# Fitting a nanobody to a helix and a strand edge

The target, an ACT domain-containing protein from Pedobacter, poses a mixed chemical problem. A helical face rich in alanine and leucine lies beside an exposed strand edge, with charged side chains nearby. A binder has to cover the nonpolar surface while satisfying the polar groups it buries.

Target sequence: MSRYITIISTIIESGSDTGLIALAAAGLQDISEWSIDLEDCDKVIRIVSAKDISNEFCEKLALFGIKASVMQIFDDRYHLM

Starting nanobody: QVQLQESGGGLVQPGGSLRLSCAASGSIDRRSPMGWYRQTPGNQRELVATILGDDLTDYADSLKGRFTISRENAENTVYLQMNSLKPEDTAIYYCKYMKMLTEYRARAYWGQGTQVTVSS

Co-folded model of the target and the binder:
């Protein structure tokens, strides 16, 4: 089973935008966990998912008025093939 | 830990209505989105609707207008009102809870599903 870690920078104006981030993440089946570093000036979001959902997530955030950019994507598989 | 109990599924004729409910165990947590997905055999689960609090919603475009998600203020329960049901709405409907574990982290939890069958 694939496990992707996606690192996203955001431009958010207040803590109220974190609710919209949560709603966006809830609307994508493949996201199992997410976290945000609110102390970071880039408000970096870390997403754990079964597929590469980076484009879909950023598109959902844009619909909610949140600018975001993908910083890095890791394929974090645990087991050998 | 977190448990989700779905109910309200069943057999209904085309054009009929059903109301699904999903109760999450634990304290009321209005900061954590809840939602509904559905799945037919051989396909991925697809989004039906999500809600944050009691009024901030997101719907699959094709279902908007027929399906309404709601959440009771005093309950840890989310509802899905399904109207004008069609045979293509036949699926297992799953409750999803994106629980905020802290103000910085969240984890997804899924219910066991409830069957909705639309046929004459």
């Amino acid at each position: 089973m694939s496990r992707y870690i996606t690192i996203i920078s955001t431009i958010i104006e207040s803590g109220s935008d974190t609710g919209l981030i949560a709603l966006a993440a809830a609307g994508l089946q493949d996201i199992s966990e997410w976290s945000i570093d609110l102390e970071d000036c880039d408000k970096v979001i870390r997403i754990v998912s079964a597929k590469d959902i980076s484009n879909e997530f950023c598109e959902k955030l844009a619909l909610f008025g949140i600018k975001a950019s993908v910083m890095q994507i890791f394929d974090d598989r645990y087991h050998l093939m | 830990q977190v448990q989700l109990q779905e109910s309200g599924g069943g057999l209904v004729q085309p054009g009929g209505s059903l109301r699904l409910s999903c109760a999450a165990s634990g304290s009321i947590d209005r900061r954590s989105p809840m939602g509904w997905y559905r799945q037919t055999p051989g396909n991925q689960r697809e989004l039906v609707a999500t809600i944050l609090g009691d009024d901030l919603t997101d719907y699959a475009d094709s279902l908007k207008g027929r399906f309404t998600i709601s959440r009771e203020n005093a309950e840890n329960t989310v509802y899905l009102q399904m109207n004008s049901l069609k045979p293509e709405d036949t699926a297992i409907y799953y409750c999803k809870y994106m629980k905020m574990l802290t103000e910085y982290r969240a984890r997804a939890y899924w219910g066991q599903g409830t069957q909705v069958t639309v046929s004459s």

All structures and binding effects here are model predictions, not experimental findings. Numbering is sequential along each chain and follows no antibody scheme.

Initially, the binder's CDR1, CDR2 and framework cover the helix around target Ala26, while CDR3 pairs with the strand from target Ser32 to Ile36. Each trial changes the template, the best design so far.

## Trial 1: leucine 52 to arginine, aspartate 58 to arginine, methionine 98 to tryptophan

Given these changes, the model expects greatly diminished binding. In the template, binder Leu52 rests against target Gly19, Asp58 forms a salt bridge with target Lys60, and Met98 meets target Ala25, Ala26 and Trp34. The variant cannot be placed reliably. Charge repulsion near Lys60 and crowding are plausible causes, but neither is isolated.

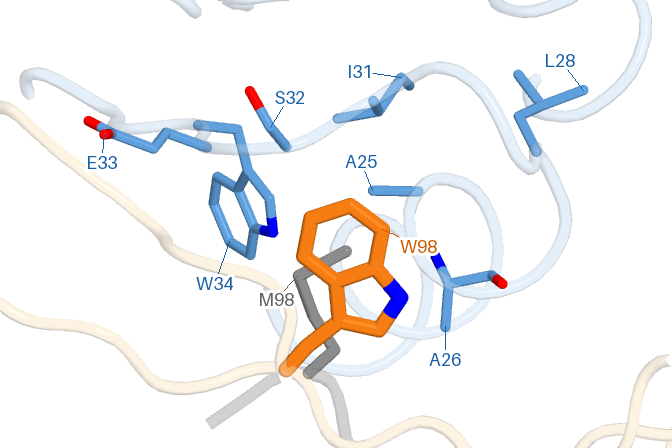
Methionine 98 to tryptophan near target Ala25, Ala26 and Trp34, with the variant laid onto the template's pose, the old side chain gray, the new one orange and target residues blue. Only one of the repeated predictions is pictured each time, with dashes for its possible hydrogen bonds; the description keeps to bonds found in a majority of the models.

## Trial 2: proline 33 to threonine

Threonine at this CDR1 position seems to hurt predicted binding. Binder Pro33 lies against target Ala22, Leu23 and Ala26, whereas threonine keeps only Ala26. The compact, nonpolar ring may suit this helix better than a branched side chain bearing a hydroxyl.

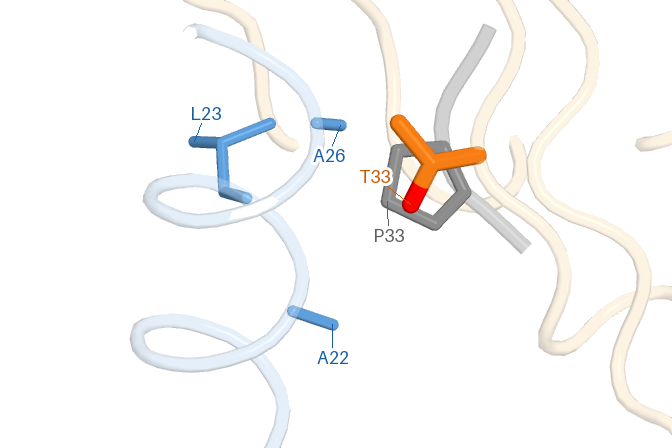
Proline 33 to threonine, with target Ala22, Leu23 and Ala26.

## Trial 3: arginine 105 to glycine

Putting glycine here should make binding much weaker, by the model's account. Binder Arg105 leans on target Ser35, while glycine only grazes Trp34 and Ser35. That modest loss hardly explains the outcome, so glycine may also loosen the CDR3 segment that pairs with the target strand.

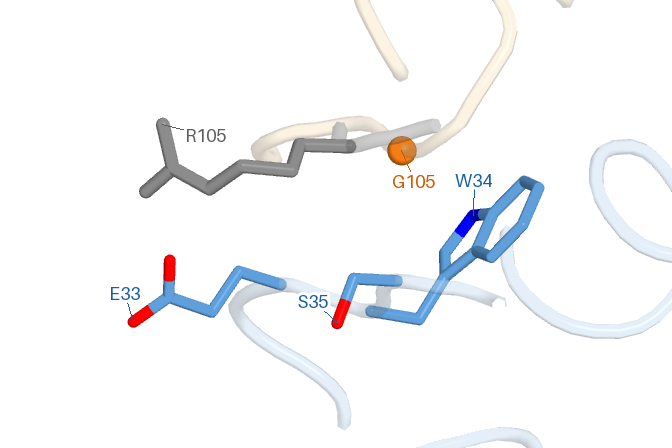
Arginine 105 to glycine, with target Glu33, Trp34 and Ser35.

## Trial 4: proline 33 to serine, methionine 100 to glycine, tyrosine 104 to asparagine

This combination severely compromises predicted affinity. In the template, binder Pro33 covers the helix, Met100 touches target Trp34, and Tyr104 meets target Leu38 while pairing with the Ile36 backbone. No dependable complex emerges. Removing so much nonpolar surface may be responsible, though the individual shares are unknown.

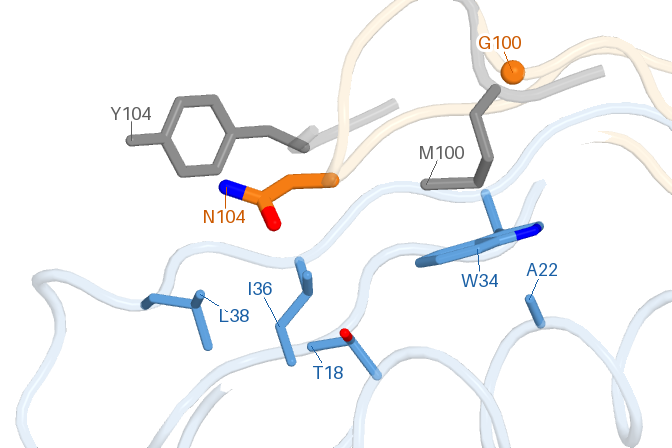
Tyrosine 104 to asparagine and methionine 100 to glycine, with target Trp34, Ile36 and Leu38.

## Trial 5: aspartate 58 to asparagine

Following this change in CDR2, modelled binding is sharply reduced. Binder Asp58 pairs with target Lys60 and touches Phe64; with asparagine, the model cannot settle on an arrangement. Since the amide is about the same size, the missing negative charge is the likely cause.

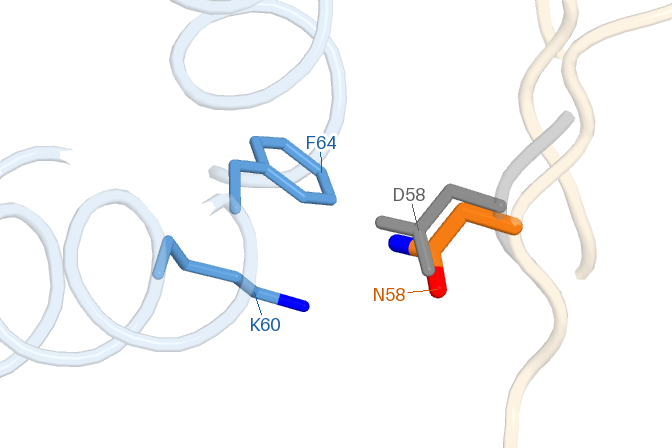
Aspartate 58 to asparagine, with target Lys60 and Phe64.

## Trial 6: aspartate 58 to tyrosine

What tyrosine does to predicted binding is weaken it greatly. Binder Tyr58 only brushes target Lys60, losing both the salt bridge and the Phe64 contact. Neither a small nor a large neutral side chain replaces aspartate, which again points to charge.

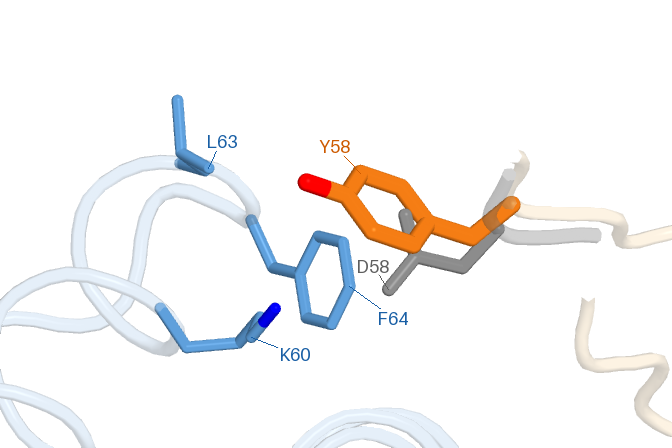
Aspartate 58 to tyrosine, with target Lys60, Leu63 and Phe64.

## Trial 7: leucine 52 to isoleucine, tyrosine 104 to asparagine, arginine 107 to lysine

Given this set, the model expects much poorer binding. Binder Ile52 extends its contact from target Gly19 to Ala22 and Leu23, while binder Pro33 loses Leu23. Asn104 preserves the backbone bond to target Ile36. Lys107 still touches target Glu33 but lacks arginine's salt bridge. That loss or the rearranged helix contacts could be the cost.

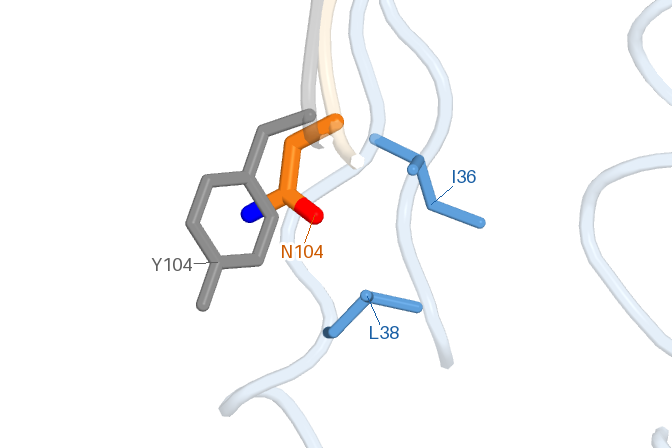
Tyrosine 104 to asparagine, with target Ile36 and Leu38.

## Trial 8: leucine 52 to methionine, lysine 96 to glutamate, alanine 108 to leucine

Together, these changes seem to hurt predicted binding badly. In the template, binder Leu52 meets target Gly19, Lys96 hydrogen-bonds to the backbone of target Ala26 and Leu28, and Ala108 pairs with target Ser32. The variant's placement is uncertain. Glutamate is a reasonable suspect, because it cannot donate to backbone carbonyls as lysine does, but it is not tested alone.

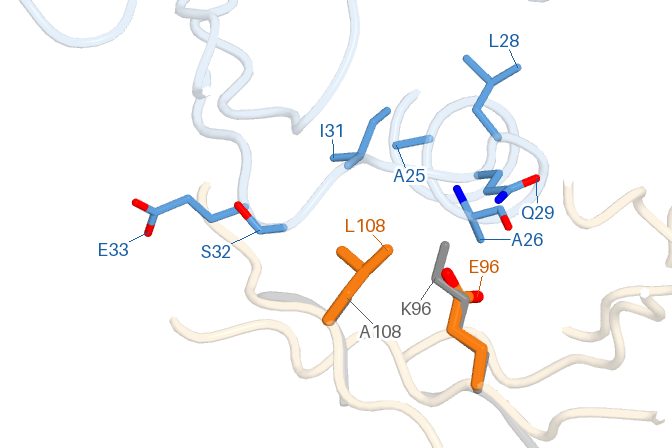
Alanine 108 to leucine and lysine 96 to glutamate, with target Ala26, Leu28 and Ser32.

## Trial 9: proline 33 to alanine, methionine 98 to phenylalanine, tyrosine 104 to asparagine

Adding these changes should make binding little different in the model, and the template stays. Binder Ala33 has only slight contact with the helix, while Phe98 keeps methionine's partners and adds target Ile31. Binder Lys96 trades its bond to target Ala26 for the Gln29 and Ile31 backbone. Gains and losses may cancel. Asn104 retains the strand pairing and is tolerated here, so it seems unlikely to explain trials 4 and 7 by itself.

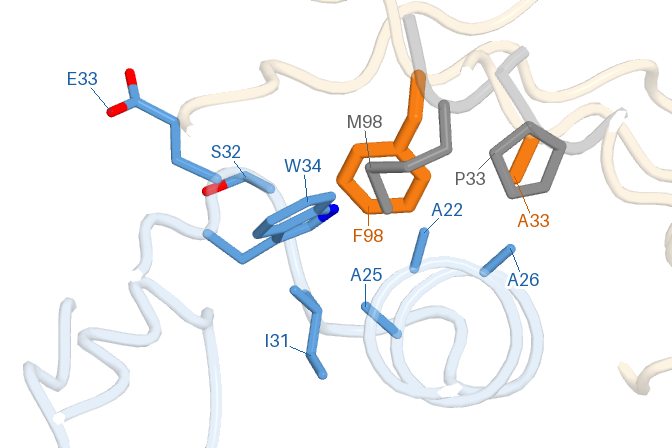
Methionine 98 to phenylalanine and proline 33 to alanine, with target Ala22, Ala26, Ile31 and Trp34.

## Trial 10: threonine 50 to asparagine, isoleucine 51 to lysine, alanine 106 to glutamine

This combination boosts predicted affinity, and all three changes enter the template. Binder Asn50 adds a hydrogen bond to the target Ala26 backbone, while Lys51, like isoleucine, scarcely reaches target Leu23. Gln106 keeps alanine's backbone pairing with target Trp34 and adds another hydrogen bond to that residue.

Elsewhere, binder Arg105 gains a salt bridge to target Glu33, and Met98 and Met100 lose contact with Trp34. The new polar bonds may outweigh the lost packing, but no single change can take the credit.

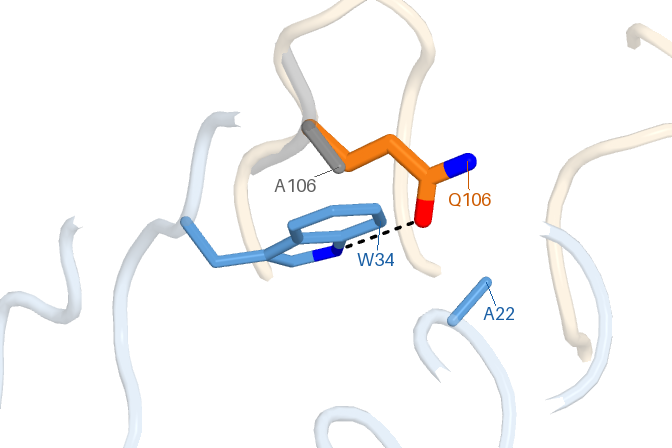
Alanine 106 to glutamine, with target Ala22 and Trp34.

## Trial 11: asparagine 50 to threonine, leucine 52 to isoleucine, glutamine 106 to alanine

Following these changes, modelled binding falls steeply. The reversions remove the added bonds to target Ala26 and Trp34, and binder Arg105 loses its salt bridge. As in trial 7, binder Ile52 spreads onto target Ala22 while Pro33 loses Leu23. Isoleucine may fit poorly here, though the reversions obscure its role.

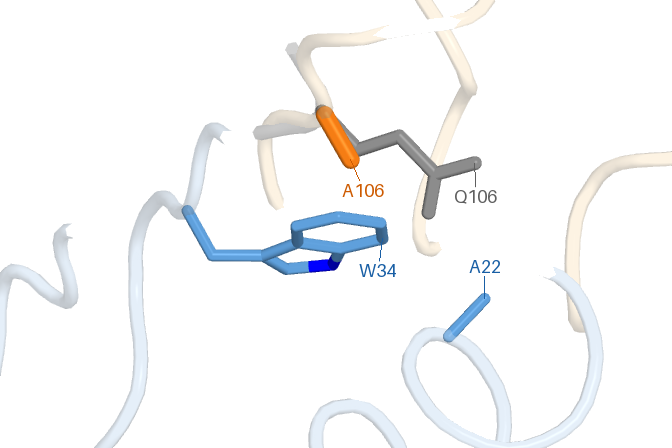
Glutamine 106 to alanine, with target Ala22 and Trp34.

## Trial 12: leucine 56 to tyrosine, arginine 105 to asparagine, arginine 107 to histidine

What this set does to predicted binding is weaken it severely. In the template, binder Leu56 lies against target Leu20 and Leu23, and both arginines form salt bridges with target Glu33. The model finds no convincing fit for the variant. Lost positive charge, a bulkier ring against the helix, or both could be responsible.

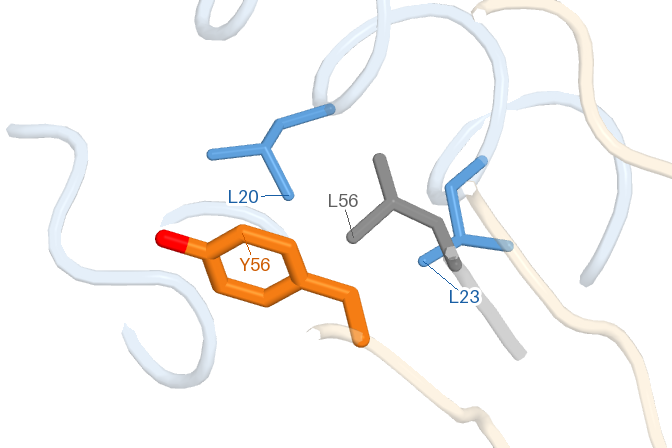
Leucine 56 to tyrosine, with target Leu20 and Leu23.

## Trial 13: asparagine 50 to threonine

Given this reversion alone, the model expects essentially unaltered binding, and Asn50 stays in the template. Binder Thr50 touches target Ala26 without the hydrogen bond, which therefore appears dispensable. The gain in trial 10 more likely comes from Gln106, Lys51 or both. Binder Pro33 also loses target Leu23 here, so that loss alone probably does not explain trials 7 and 11.

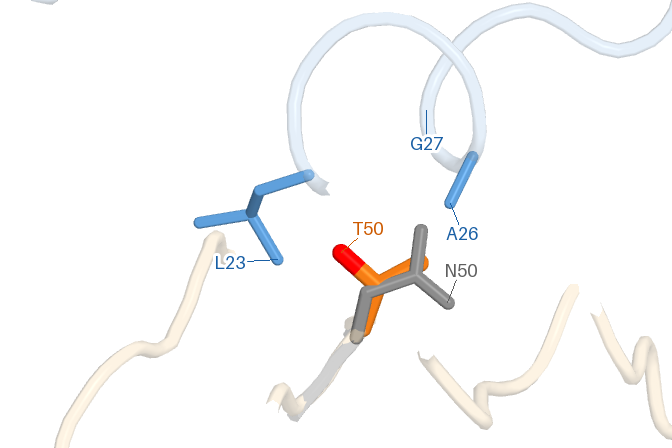
Asparagine 50 to threonine, with target Leu23, Ala26 and Gly27.

## Trial 14: tyrosine 104 to threonine

Threonine at this CDR3 position seems to help predicted binding and joins the template. Like tyrosine, binder Thr104 pairs with the target Ile36 backbone and touches Ile36 and Leu38, so the contacts do not explain the gain. Threonine's preference for extended strands may steady the pairing.

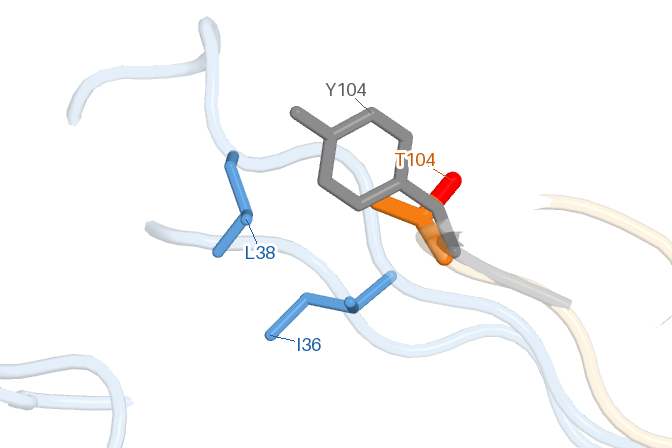
Tyrosine 104 to threonine, with target Ile36 and Leu38.

## Trial 15: methionine 98 to tyrosine

Adding tyrosine here should make binding much weaker in the model. Binder Met98 now touches only target Ala26, whereas tyrosine also reaches Ala25, Ile31 and Trp34 and hydrogen-bonds to the Ala25 and Ile31 backbone. Meanwhile, binder Lys96 loses its bond to Ala26.

Phenylalanine accompanies that same loss in trial 9 without a net penalty, although in a different background. Burying the hydroxyl may cost more than its bonds repay, but the contacts leave the cause open.

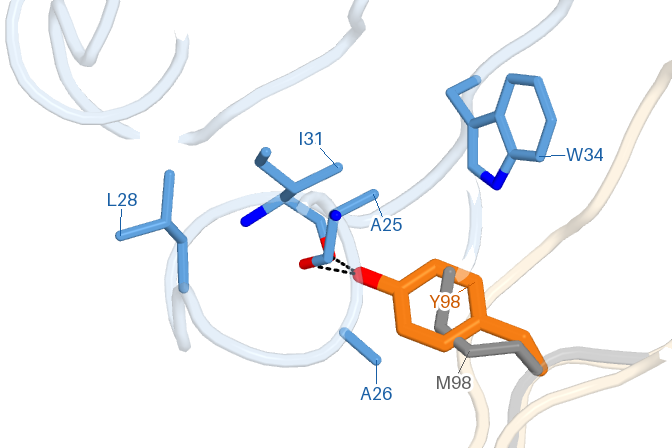
Methionine 98 to tyrosine, with target Ala25, Ala26, Ile31 and Trp34.

## Trial 16: arginine 105 to lysine

This change largely spares predicted affinity, and the template keeps arginine. Binder Lys105 still lies against target Glu33 and Ser35 but forms no salt bridge. Set beside the glycine result, this suggests that a long side chain, perhaps with its positive charge, matters more than that particular bond.

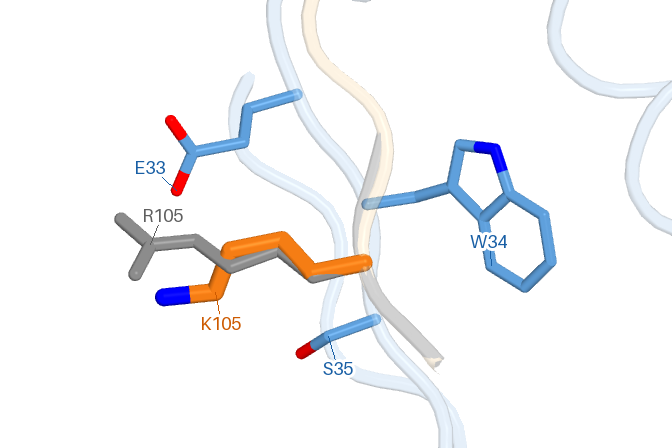
Arginine 105 to lysine, with target Glu33, Trp34 and Ser35.

## The resulting design

The best design comes from trial 14. It carries threonine 50 to asparagine, isoleucine 51 to lysine, tyrosine 104 to threonine and alanine 106 to glutamine. The model is confident in its interface and predicts better binding than for the starting nanobody.

Final sequence: QVQLQESGGGLVQPGGSLRLSCAASGSIDRRSPMGWYRQTPGNQRELVANKLGDDLTDYADSLKGRFTISRENAENTVYLQMNSLKPEDTAIYYCKYMKMLTETRQRAYWGQGTQVTVSS

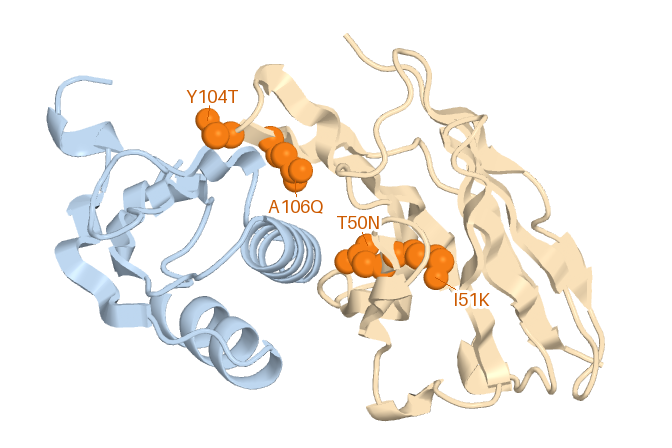
The whole final complex, with the target pale blue, the binder pale orange and side chains that differ from the start as orange spheres.

## What this target wants

Along the strand, the predictions favor backbone pairing from binder positions 104, 106 and 108 to target Ile36, Trp34 and Ser32. They prefer threonine at 104 and arginine or lysine at 105. Glutamine at 106 and arginine at 107, facing target Trp34 and Glu33, are also favored, though only tested in combinations.

On the helical side, the clearest preference is for binder Asp58 opposite target Lys60. The best model also keeps nonpolar Pro33, Leu52, Leu56 and Met98 against the helix, with binder Tyr37 and Lys96 bonding to the target backbone around Ala26 and Leu28. Binder position 50 accepts asparagine or threonine.

The predictions argue against removing the binder's negative charge at 58, and against threonine at 33, tyrosine at 98 and glycine at 105. Extra contacts alone are a poor guide to predicted binding at this site.